The target is a bacterial protein containing a DUF2243 domain. Its binding site is a long, mostly helical surface, rich in aromatic and aliphatic side chains, with a polar patch partway along.

Target sequence: MSSTTRVAIDRHFPRSSGILFGLGLGGFFDGIVFHQLLQWHHMFSAWYPIDSIDNLAFNTFWDGVFHSATYLFLLAGLFIFWRSARRPHFRWSTKELIGTALTGFGLFNLVEGLVNHQLLGIHHVNETADRSAWLYWDIGFLAWGAVMLAVGWTMIRRRV

The starting design, a 93-residue minibinder: GLEEKLRKDDELIADVIEKLLKIVIDVIENPDEDTDGPIEQILDILIDVLFDDDDDLFKAKVVRVFLVIMALVIVLLVGSDRKQFRKVREKQQ

Modelled complex:
């Protein structure tokens, strides 16, 4: 019983790997889409607006620090995945990958949205909009994260 | 057997890592050049990985795809940063 149970647990898709992938995907989606393509905000852009080279350099440095941390999450997730995948009884699951990635992505949005947007106020989702709309966009970002978390968690709770 | 299969997977991953590192280092060492060429090279690697006829395989392919995406993100961010600095500098003049 116990050895069979341990073998079954060891061969499943490593959920921590997928959650780390999702956290990293959330951070890079934010970095690529909001920081670089749309340029809606940068790391400290509510405090240091992008209207001078000095402010852009300050924001770019801290964007880099943040993205370096999210890059390390992806590397850790990849390392855990590869260690598990080398085992002879490894069992791939696309559902587990997608479910854990959505969970991690949703967690990123919730943590980022609550800490950086609401608690610290260092930037907001869409600073190009009128200030009266900033809270609307911030709430939408949290709602988006909550939906991904709920869907992802539901996908992985039923392990049959 | 298993040792040979694991060795083959490791070689596929190492080959991709080597190719991606050369591109990223080249981007860093050539700050006056745009990043369109490096992005195309990385997309070419992605296509090769996706359509690789070598069998192993889904697990090694997952790793290689993620590595390619990570390098693409780095190069995209570098290229965008270079463009943003140019735009802001022009507005200050």
């Amino acid at each position: 019983m116990s050895s069979t149970t341990r073998v079954a647990i060891d061969r499943h898709f490593p959920r921590s790997s997928g959650i780390l992938f999702g956290l990293g995907l959330g951070g890079f989606f934010d970095g690529i889409v909001f920081h670089q393509l749309l340029q809606w905000h940068h790391m400290f852009s509510a405090w240091y607006p992008i209207d001078s080279i000095d402010n852009l350099a300050f924001n770019t440095f801290w964007d880099g620090v943040f993205h370096s941390a999210t890059y390390l999450f992806l590397l850790a997730g990849l390392f855990i995945f590869w260690r598990s995948a080398r085992r002879p009884h490894f069992r791939w699951s696309t559902k587990e990958l997608i479910g854990t990635a959505l969970t991690g992505f949703g967690l990123f949005n919730l943590v980022e949205g609550l800490v950086n947007h609401q608690l610290l106020g260092i930037h907001h989702v869409n600073e190009t909009a009128d200030r009266s709309a900033w809270l609307y966009w911030d709430i939408g970002f949290l709602a988006w994260g909550a939906v991904m978390l709920a869907v992802g968690w539901t996908m992985i709770r039923r392990r049959v | 057997g298993l040792e040979e299969k694991l060795r083959k997977d490791d070689e596929l991953i190492a080959d991709v890592i080597e190719k991606l590192l050369k591109i990223v280092i080249d981007v860093i060492e050539n700050p006056d050049e745009d990043t369109d060429g490096p992005i195309e090279q990385i997309l070419d690697i992605l296509i090769d990985v996706l359509f690789d006829d070598d069998d192993d395989l889904f697990k090694a392919k997952v790793v290689r795809v993620f590595l390619v995406i990570m390098a693409l993100v780095i190069v995209l961010l570098v290229g965008s940063d270079r463009k943003q600095f140019r735009k802001v500098r022009e507005k200050q003049q």

The binder's third helix runs along the site, from the target's Phe81 and Trp92, past its polar Gln36, to its Ile53 and Leu56. The binder's first helix meets the target's Trp82 and Arg86. All structures and binding outcomes here are computer predictions, not measurements. Each design is made from the best so far, called the incumbent, and compared with it.

Q: Should the binder substitution leucine 6 to glycine go into the affinity-maturation round?

A: No; it is predicted to undermine binding severely. Leu6, in the first helix, rests against the target's Arg86, and with glycine the binder cannot be placed reliably. Glycine removes that side-chain contact and tends to destabilize helices, either of which could contribute.

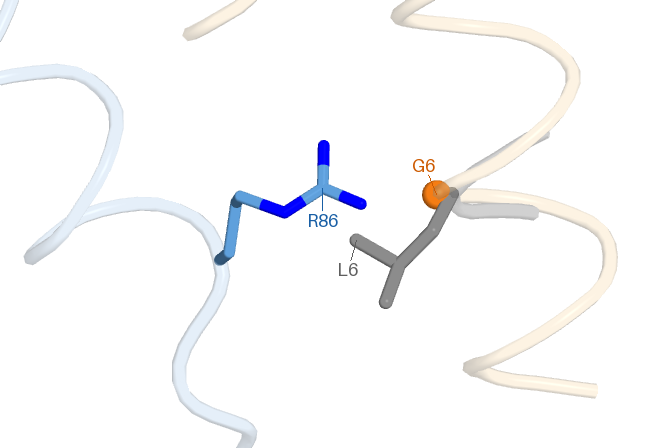
Leucine 6 to glycine, overlaid on the earlier design's pose, with the old side chain in gray, the new residue in orange and the target's Arg86 in blue. Throughout, dashed lines are the polar contacts of just the one model drawn; the description keeps to bonds found in a majority of the models.

Q: Is the lysine 59 to proline design an improvement over the incumbent?

A: Yes, a predicted improvement, and it becomes the incumbent. Both residues touch the target's Phe81, Ala85 and Phe90. Elsewhere, binder Gln84 loses a hydrogen bond to target His42 and binder Phe85 leaves target Ile53, so the contacts do not explain the gain. Position 59 begins the third helix, where proline often fits well, and its uncharged ring may suit these nonpolar neighbours.

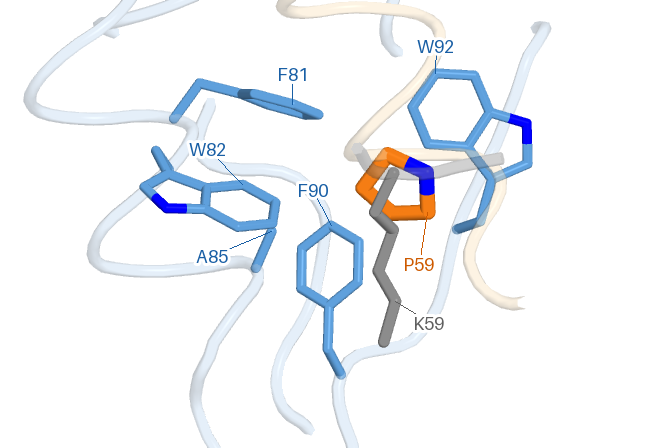
Lysine 59 to proline, with the target's Phe81, Trp82, Ala85, Phe90 and Trp92.

Q: Tighter or looser binding after valine 62 to leucine?

A: Looser, by prediction, so valine stays. Either side chain reaches the target's Phe81 and Trp92 from early in the third helix. Further along, however, binder Phe66 loses target Leu25 and Leu74, and binder Leu76 loses target Ile32. The longer leucine may nudge the helix out of position.

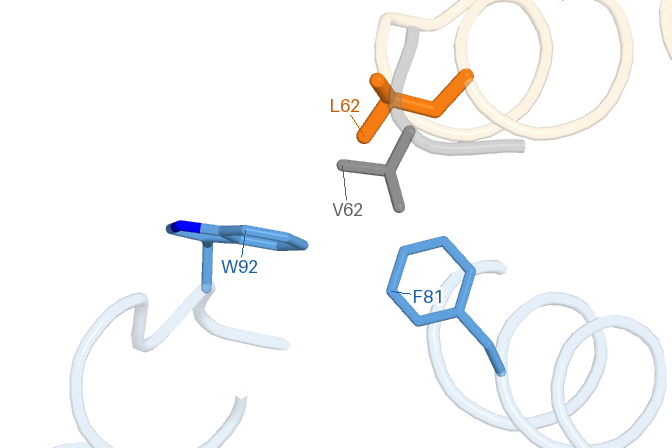
Valine 62 to leucine, beside the target's Phe81 and Trp92.

Q: Should glutamine 92 to glutamate be carried forward?

A: It is optional; predicted binding is about the same, and the incumbent keeps glutamine. Near the binder's C-terminus, Gln92 touches the target's Ile53. Glutamate adds contact with target Ser52 and a hydrogen bond to the Ile53 backbone, while binder Met70 gains a backbone hydrogen bond to target Tyr71. These additions bring no evident benefit.

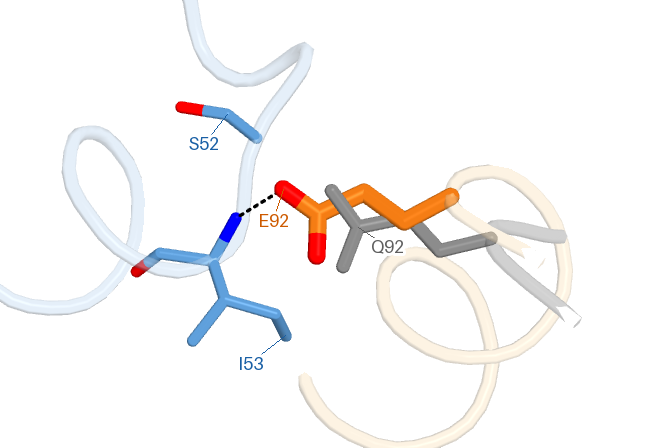
Glutamine 92 to glutamate, beside the target's Ser52 and Ile53.

Q: Does combining leucine 6 to alanine with proline 59 to leucine improve on the incumbent?

A: No, it is a large predicted step backward. Ala6 fails to hold the target's Arg86, and Leu59 trades target Phe81 for Trp92. Binder Phe58 and Val62 lose that tryptophan and binder Phe66 loses target Leu25, although binder Leu67 gains target Leu78. Either substitution could be responsible, and neither is kept.

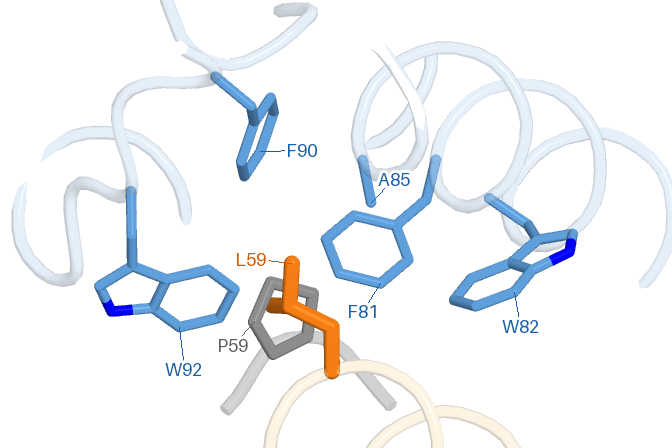
Proline 59 to leucine, with the target's Phe81, Trp82, Ala85, Phe90 and Trp92.

Q: Tighter or looser after methionine 70 to phenylalanine?

A: Looser, as modelled, so methionine remains. From the middle of the third helix, both residues meet the target's Tyr71, Leu74 and Leu75. Phe70 adds a backbone hydrogen bond to Tyr71 and binder Leu67 gains target Leu78, but binder Phe66 loses target Leu25 and Leu74, and binder Leu76 loses target Ile32. Flexible methionine may let its neighbours settle better than a rigid ring does.

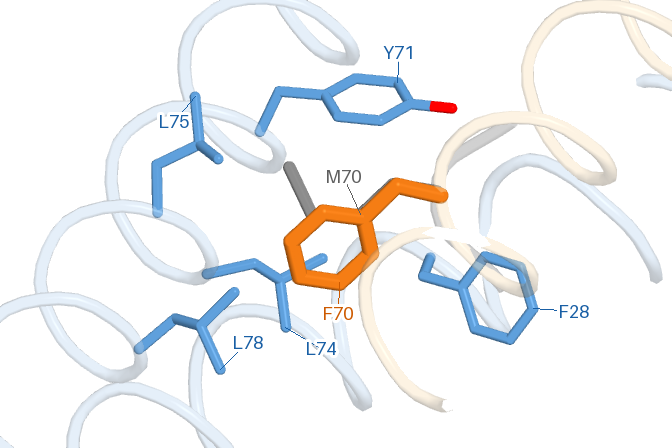
Methionine 70 to phenylalanine, among the target's Phe28, Tyr71, Leu74, Leu75 and Leu78.

Q: Should valine 88 to methionine go into the affinity-maturation round?

A: Yes; it is predicted to boost binding and joins Pro59 in the incumbent. Val88, late in the third helix, touches the target's Ser52, Ile53 and Leu56. Methionine keeps these and extends to the target's loop residues Ile50 and Asp51, a longer reach that plausibly explains the gain. Binder Leu2 also picks up target Pro88, and binder Met70 forms a backbone hydrogen bond to target Tyr71.

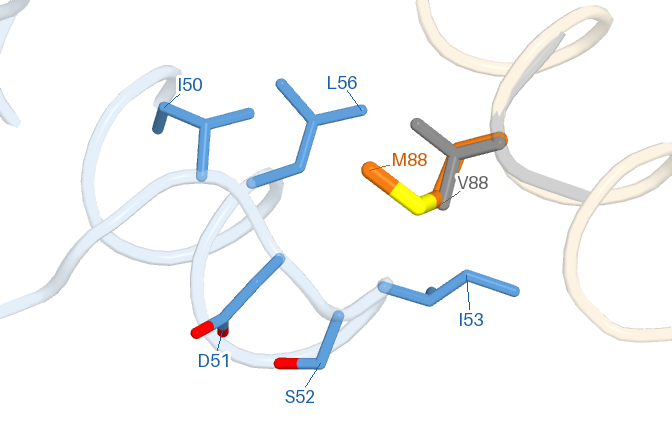
Valine 88 to methionine, with the target's Ile50, Asp51, Ser52, Ile53 and Leu56.

Q: Is the aspartate 81 to serine design an improvement?

A: No, it is computed to be far worse and is dropped. Asp81, on the third helix, hydrogen-bonds to the target's Gln36. Serine may be too short to make that bond, but the modelled complex is too uncertain to show its contacts.

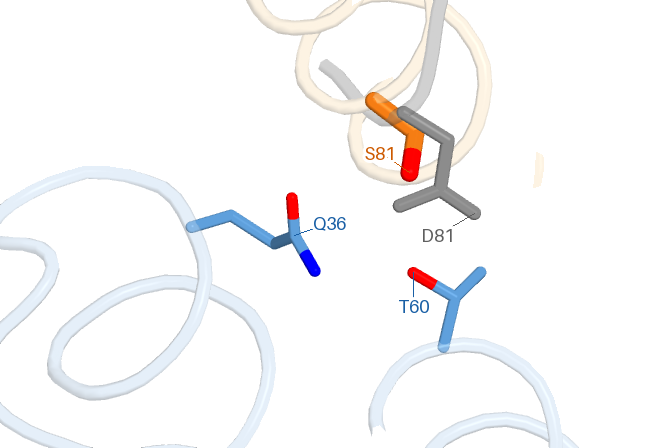
Aspartate 81 to serine, overlaid on the earlier design's pose, with the target's Gln36 and Thr60.

Q: Tighter or looser after isoleucine 74 to phenylalanine together with aspartate 81 to asparagine?

A: Tighter, by prediction, and both enter the incumbent. Binder Ile74 lies against the target's Tyr71, whereas Phe74 makes a backbone hydrogen bond to it. Asn81 retains the hydrogen bond to target Gln36, suggesting that this bond needs aspartate's reach more than its charge. The gain cannot be assigned to either substitution alone.

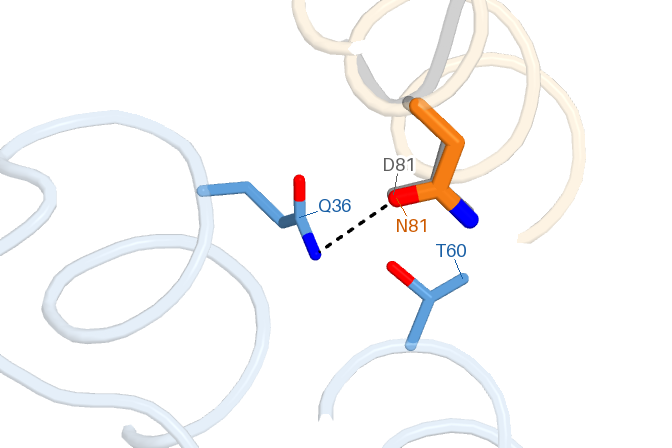
Aspartate 81 to asparagine, beside the target's Gln36 and Thr60.

Q: Should glutamine 84 to serine be carried forward?

A: No; it is expected to weaken binding greatly. In the incumbent, Gln84 hydrogen-bonds to the target's Gln36 and Gln39 and lies against its Gln39 and Leu56. The serine design yields no dependable placement. Such a short side chain probably cannot span these polar and nonpolar partners.

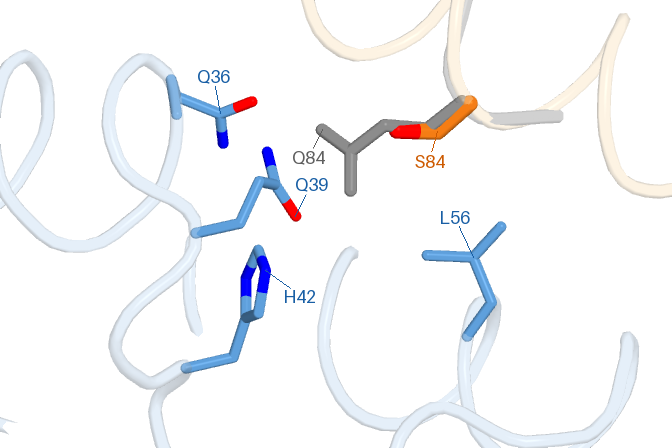
Glutamine 84 to serine, overlaid on the earlier design's pose, with the target's Gln36, Gln39, His42 and Leu56.

Q: Does phenylalanine 66 to leucine improve on the incumbent?

A: No, it is predicted to be on par, so phenylalanine stays. Phe66, on the third helix, sits among the target's Phe21, Leu25, Leu74 and Leu78. Leucine reaches only Phe21 and Leu78, but hydrophobic contact with these appears to be enough.

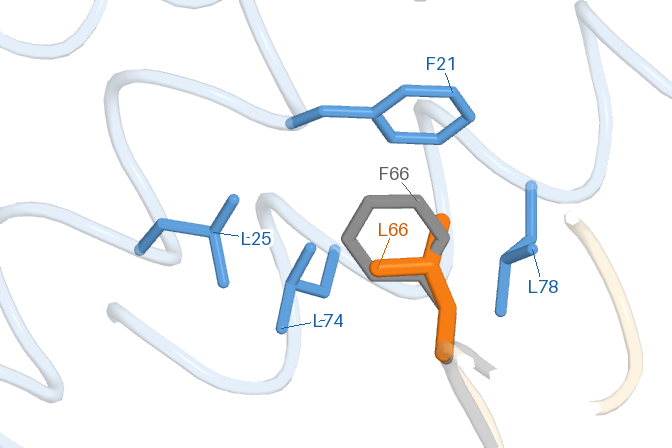
Phenylalanine 66 to leucine, among the target's Phe21, Leu25, Leu74 and Leu78.

Q: Tighter or looser after leucine 76 to isoleucine?

A: Neither, really, in the prediction, and leucine is retained. Both isomers contact the target's Ile32 from the third helix. They are alike in size and hydrophobicity, and the position of the branch seems to matter little here.

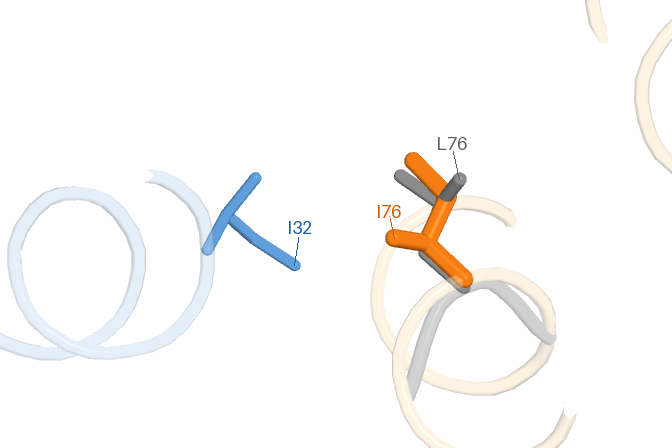
Leucine 76 to isoleucine, beside the target's Ile32.

Q: Should proline 59 to tryptophan and valine 73 to phenylalanine go forward together?

A: No; the pair is predicted to undermine binding badly. Trp59 leaves the target's Phe90 and meets its Trp82 and Arg86, while binder Asp9 and Ile13 lose Trp82. Phe73 keeps target Phe28 but loses Ile32, and binder Phe66 loses target Leu25. The added bulk may crowd the interface, though each substitution's share is unknown.

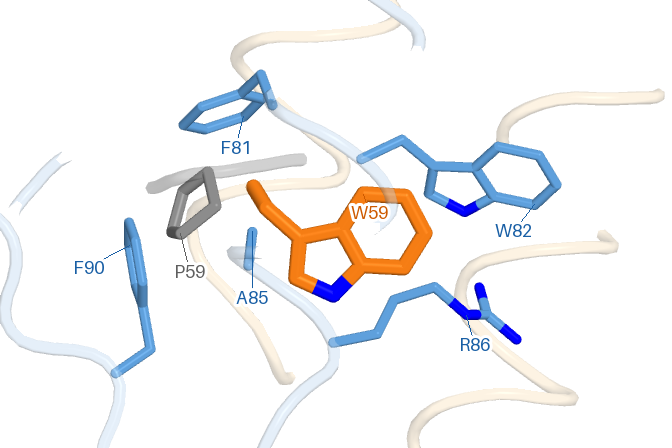
Proline 59 to tryptophan, with the target's Phe81, Trp82, Ala85, Arg86 and Phe90.

Q: Is aspartate 10 to phenylalanine plus asparagine 81 to threonine an improvement?

A: No, it is a predicted step backward, and neither is kept. In the first helix, Phe10 gives up aspartate's salt bridge to the target's Arg86 and finds no lasting partner. Thr81 only grazes target Gln36 and Thr60, without asparagine's hydrogen bond. Binder Leu2 and Val63 also lose target Pro88 and Leu78, respectively. Either lost polar interaction could matter.

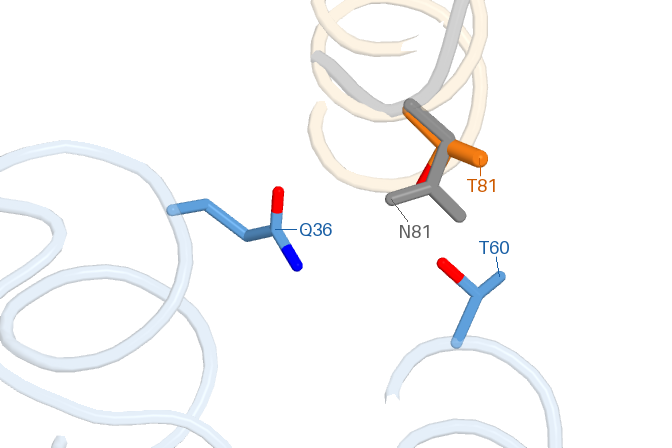
Asparagine 81 to threonine, beside the target's Gln36 and Thr60.

Q: Tighter or looser after methionine 88 to tryptophan?

A: Much looser, as computed, so methionine stays. Met88 fits against the target's Ile50 through Ile53 and its Leu56, while the tryptophan design has no trustworthy bound arrangement. A spot that favors a slender, flexible chain over valine may still lack room for a broad, rigid ring system.

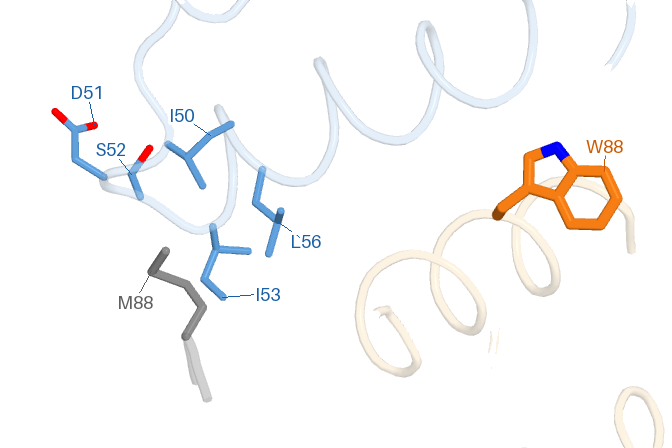
Methionine 88 to tryptophan, overlaid on the earlier design's pose, with the target's Ile50, Asp51, Ser52, Ile53 and Leu56.

Q: Should phenylalanine 74 to tyrosine go into the affinity-maturation round?

A: It is optional; predicted binding seems unaffected, and phenylalanine remains. Both residues make a backbone hydrogen bond to the target's Tyr71, and the added hydroxyl finds no new partner on the target.

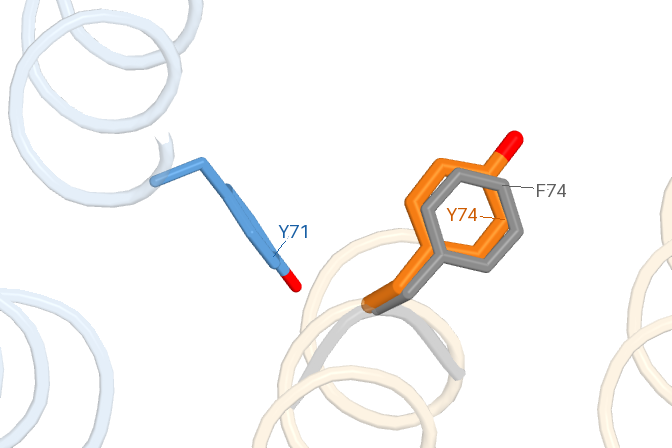
Phenylalanine 74 to tyrosine, beside the target's Tyr71.

Q: Is the phenylalanine 66 to histidine design better than the incumbent?

A: No, it is predicted to be worse and is set aside. Histidine keeps the target's Phe21 and Leu78 but loses its Leu25 and Leu74. Leucine does the same without penalty, which points to histidine's polarity as the likely problem in this oily patch. Binder Pro59 and Ile69 also lose target Phe90 and Phe28, respectively, while binder Leu67 gains target Leu78.

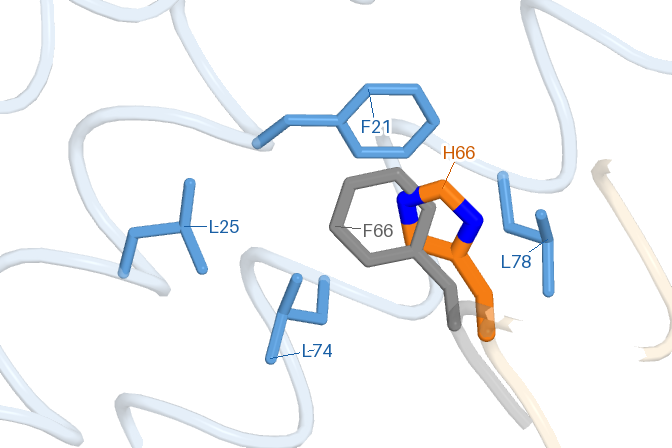
Phenylalanine 66 to histidine, among the target's Phe21, Leu25, Leu74 and Leu78.

Q: Tighter or looser after glutamine 84 to isoleucine with arginine 89 to methionine?

A: Far looser, by prediction, so the incumbent stands. Ile84 still touches the target's Gln39 and Leu56, but its side chain cannot hydrogen-bond to Gln36 or Gln39. Met89 loses arginine's contact with target Ile53. The missing hydrogen bonds are a plausible cause, consistent with serine at position 84, although Met89 may contribute.

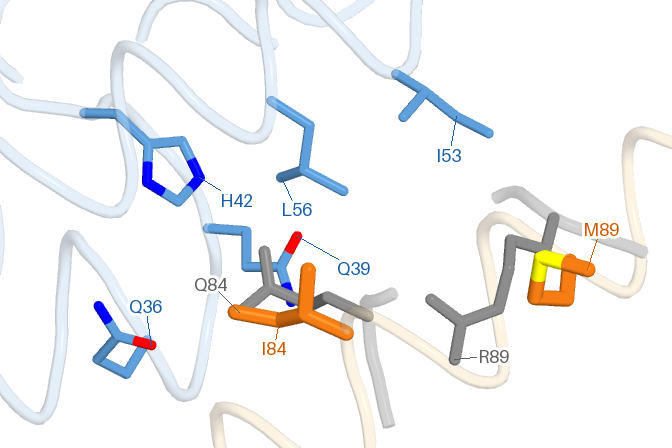
Glutamine 84 to isoleucine and arginine 89 to methionine, with the target's Gln36, Gln39, His42, Ile53 and Leu56.

Q: Which design is best overall?

A: The one carrying lysine 59 to proline, isoleucine 74 to phenylalanine, aspartate 81 to asparagine and valine 88 to methionine. It is predicted to bind far better than the starting design, and its interface is modelled with confidence.

Its sequence: GLEEKLRKDDELIADVIEKLLKIVIDVIENPDEDTDGPIEQILDILIDVLFDDDDDLFPAKVVRVFLVIMALVFVLLVGSNRKQFRKMREKQQ

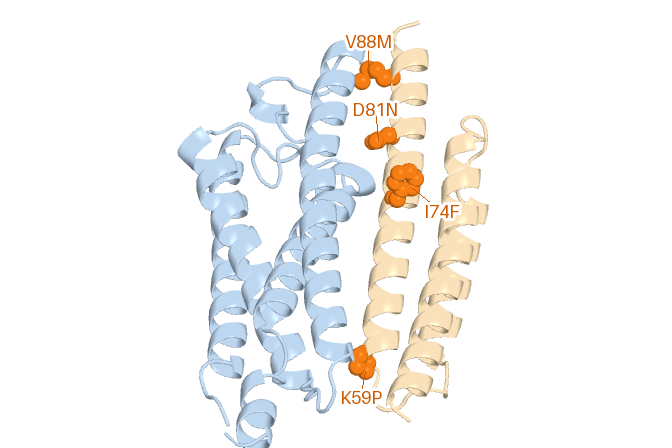
The whole final complex, with the target in pale blue, the binder in pale orange and the side chains that differ from the start as orange spheres.

Q: What does this target want from a binder?

A: The predictions favor a long helix with a closely fitted hydrophobic face. On the binder, that means proline at 59 to begin the helix, compact valine at 62, nonpolar phenylalanine or leucine at 66, and flexible methionine at 70 and 88. Leucine and isoleucine serve equally at 76, as do phenylalanine and tyrosine at 74 and glutamine and glutamate at 92.

At the polar patch, they favor side chains long enough to hydrogen-bond: binder asparagine or aspartate at 81 for the target's Gln36, and glutamine at 84 for its Gln36 and Gln39. In the binder's first helix, they favor keeping Leu6 against target Arg86, and probably Asp10 too, though that residue is changed only in a pair.

The predictions argue against glycine at binder position 6, serine at 81 or 84, histidine at 66, leucine at 62, and bulky rings at 70 or 88. Added contacts alone do not ensure better predicted binding, because a side chain that fits locally can cost its neighbours their hold on the target.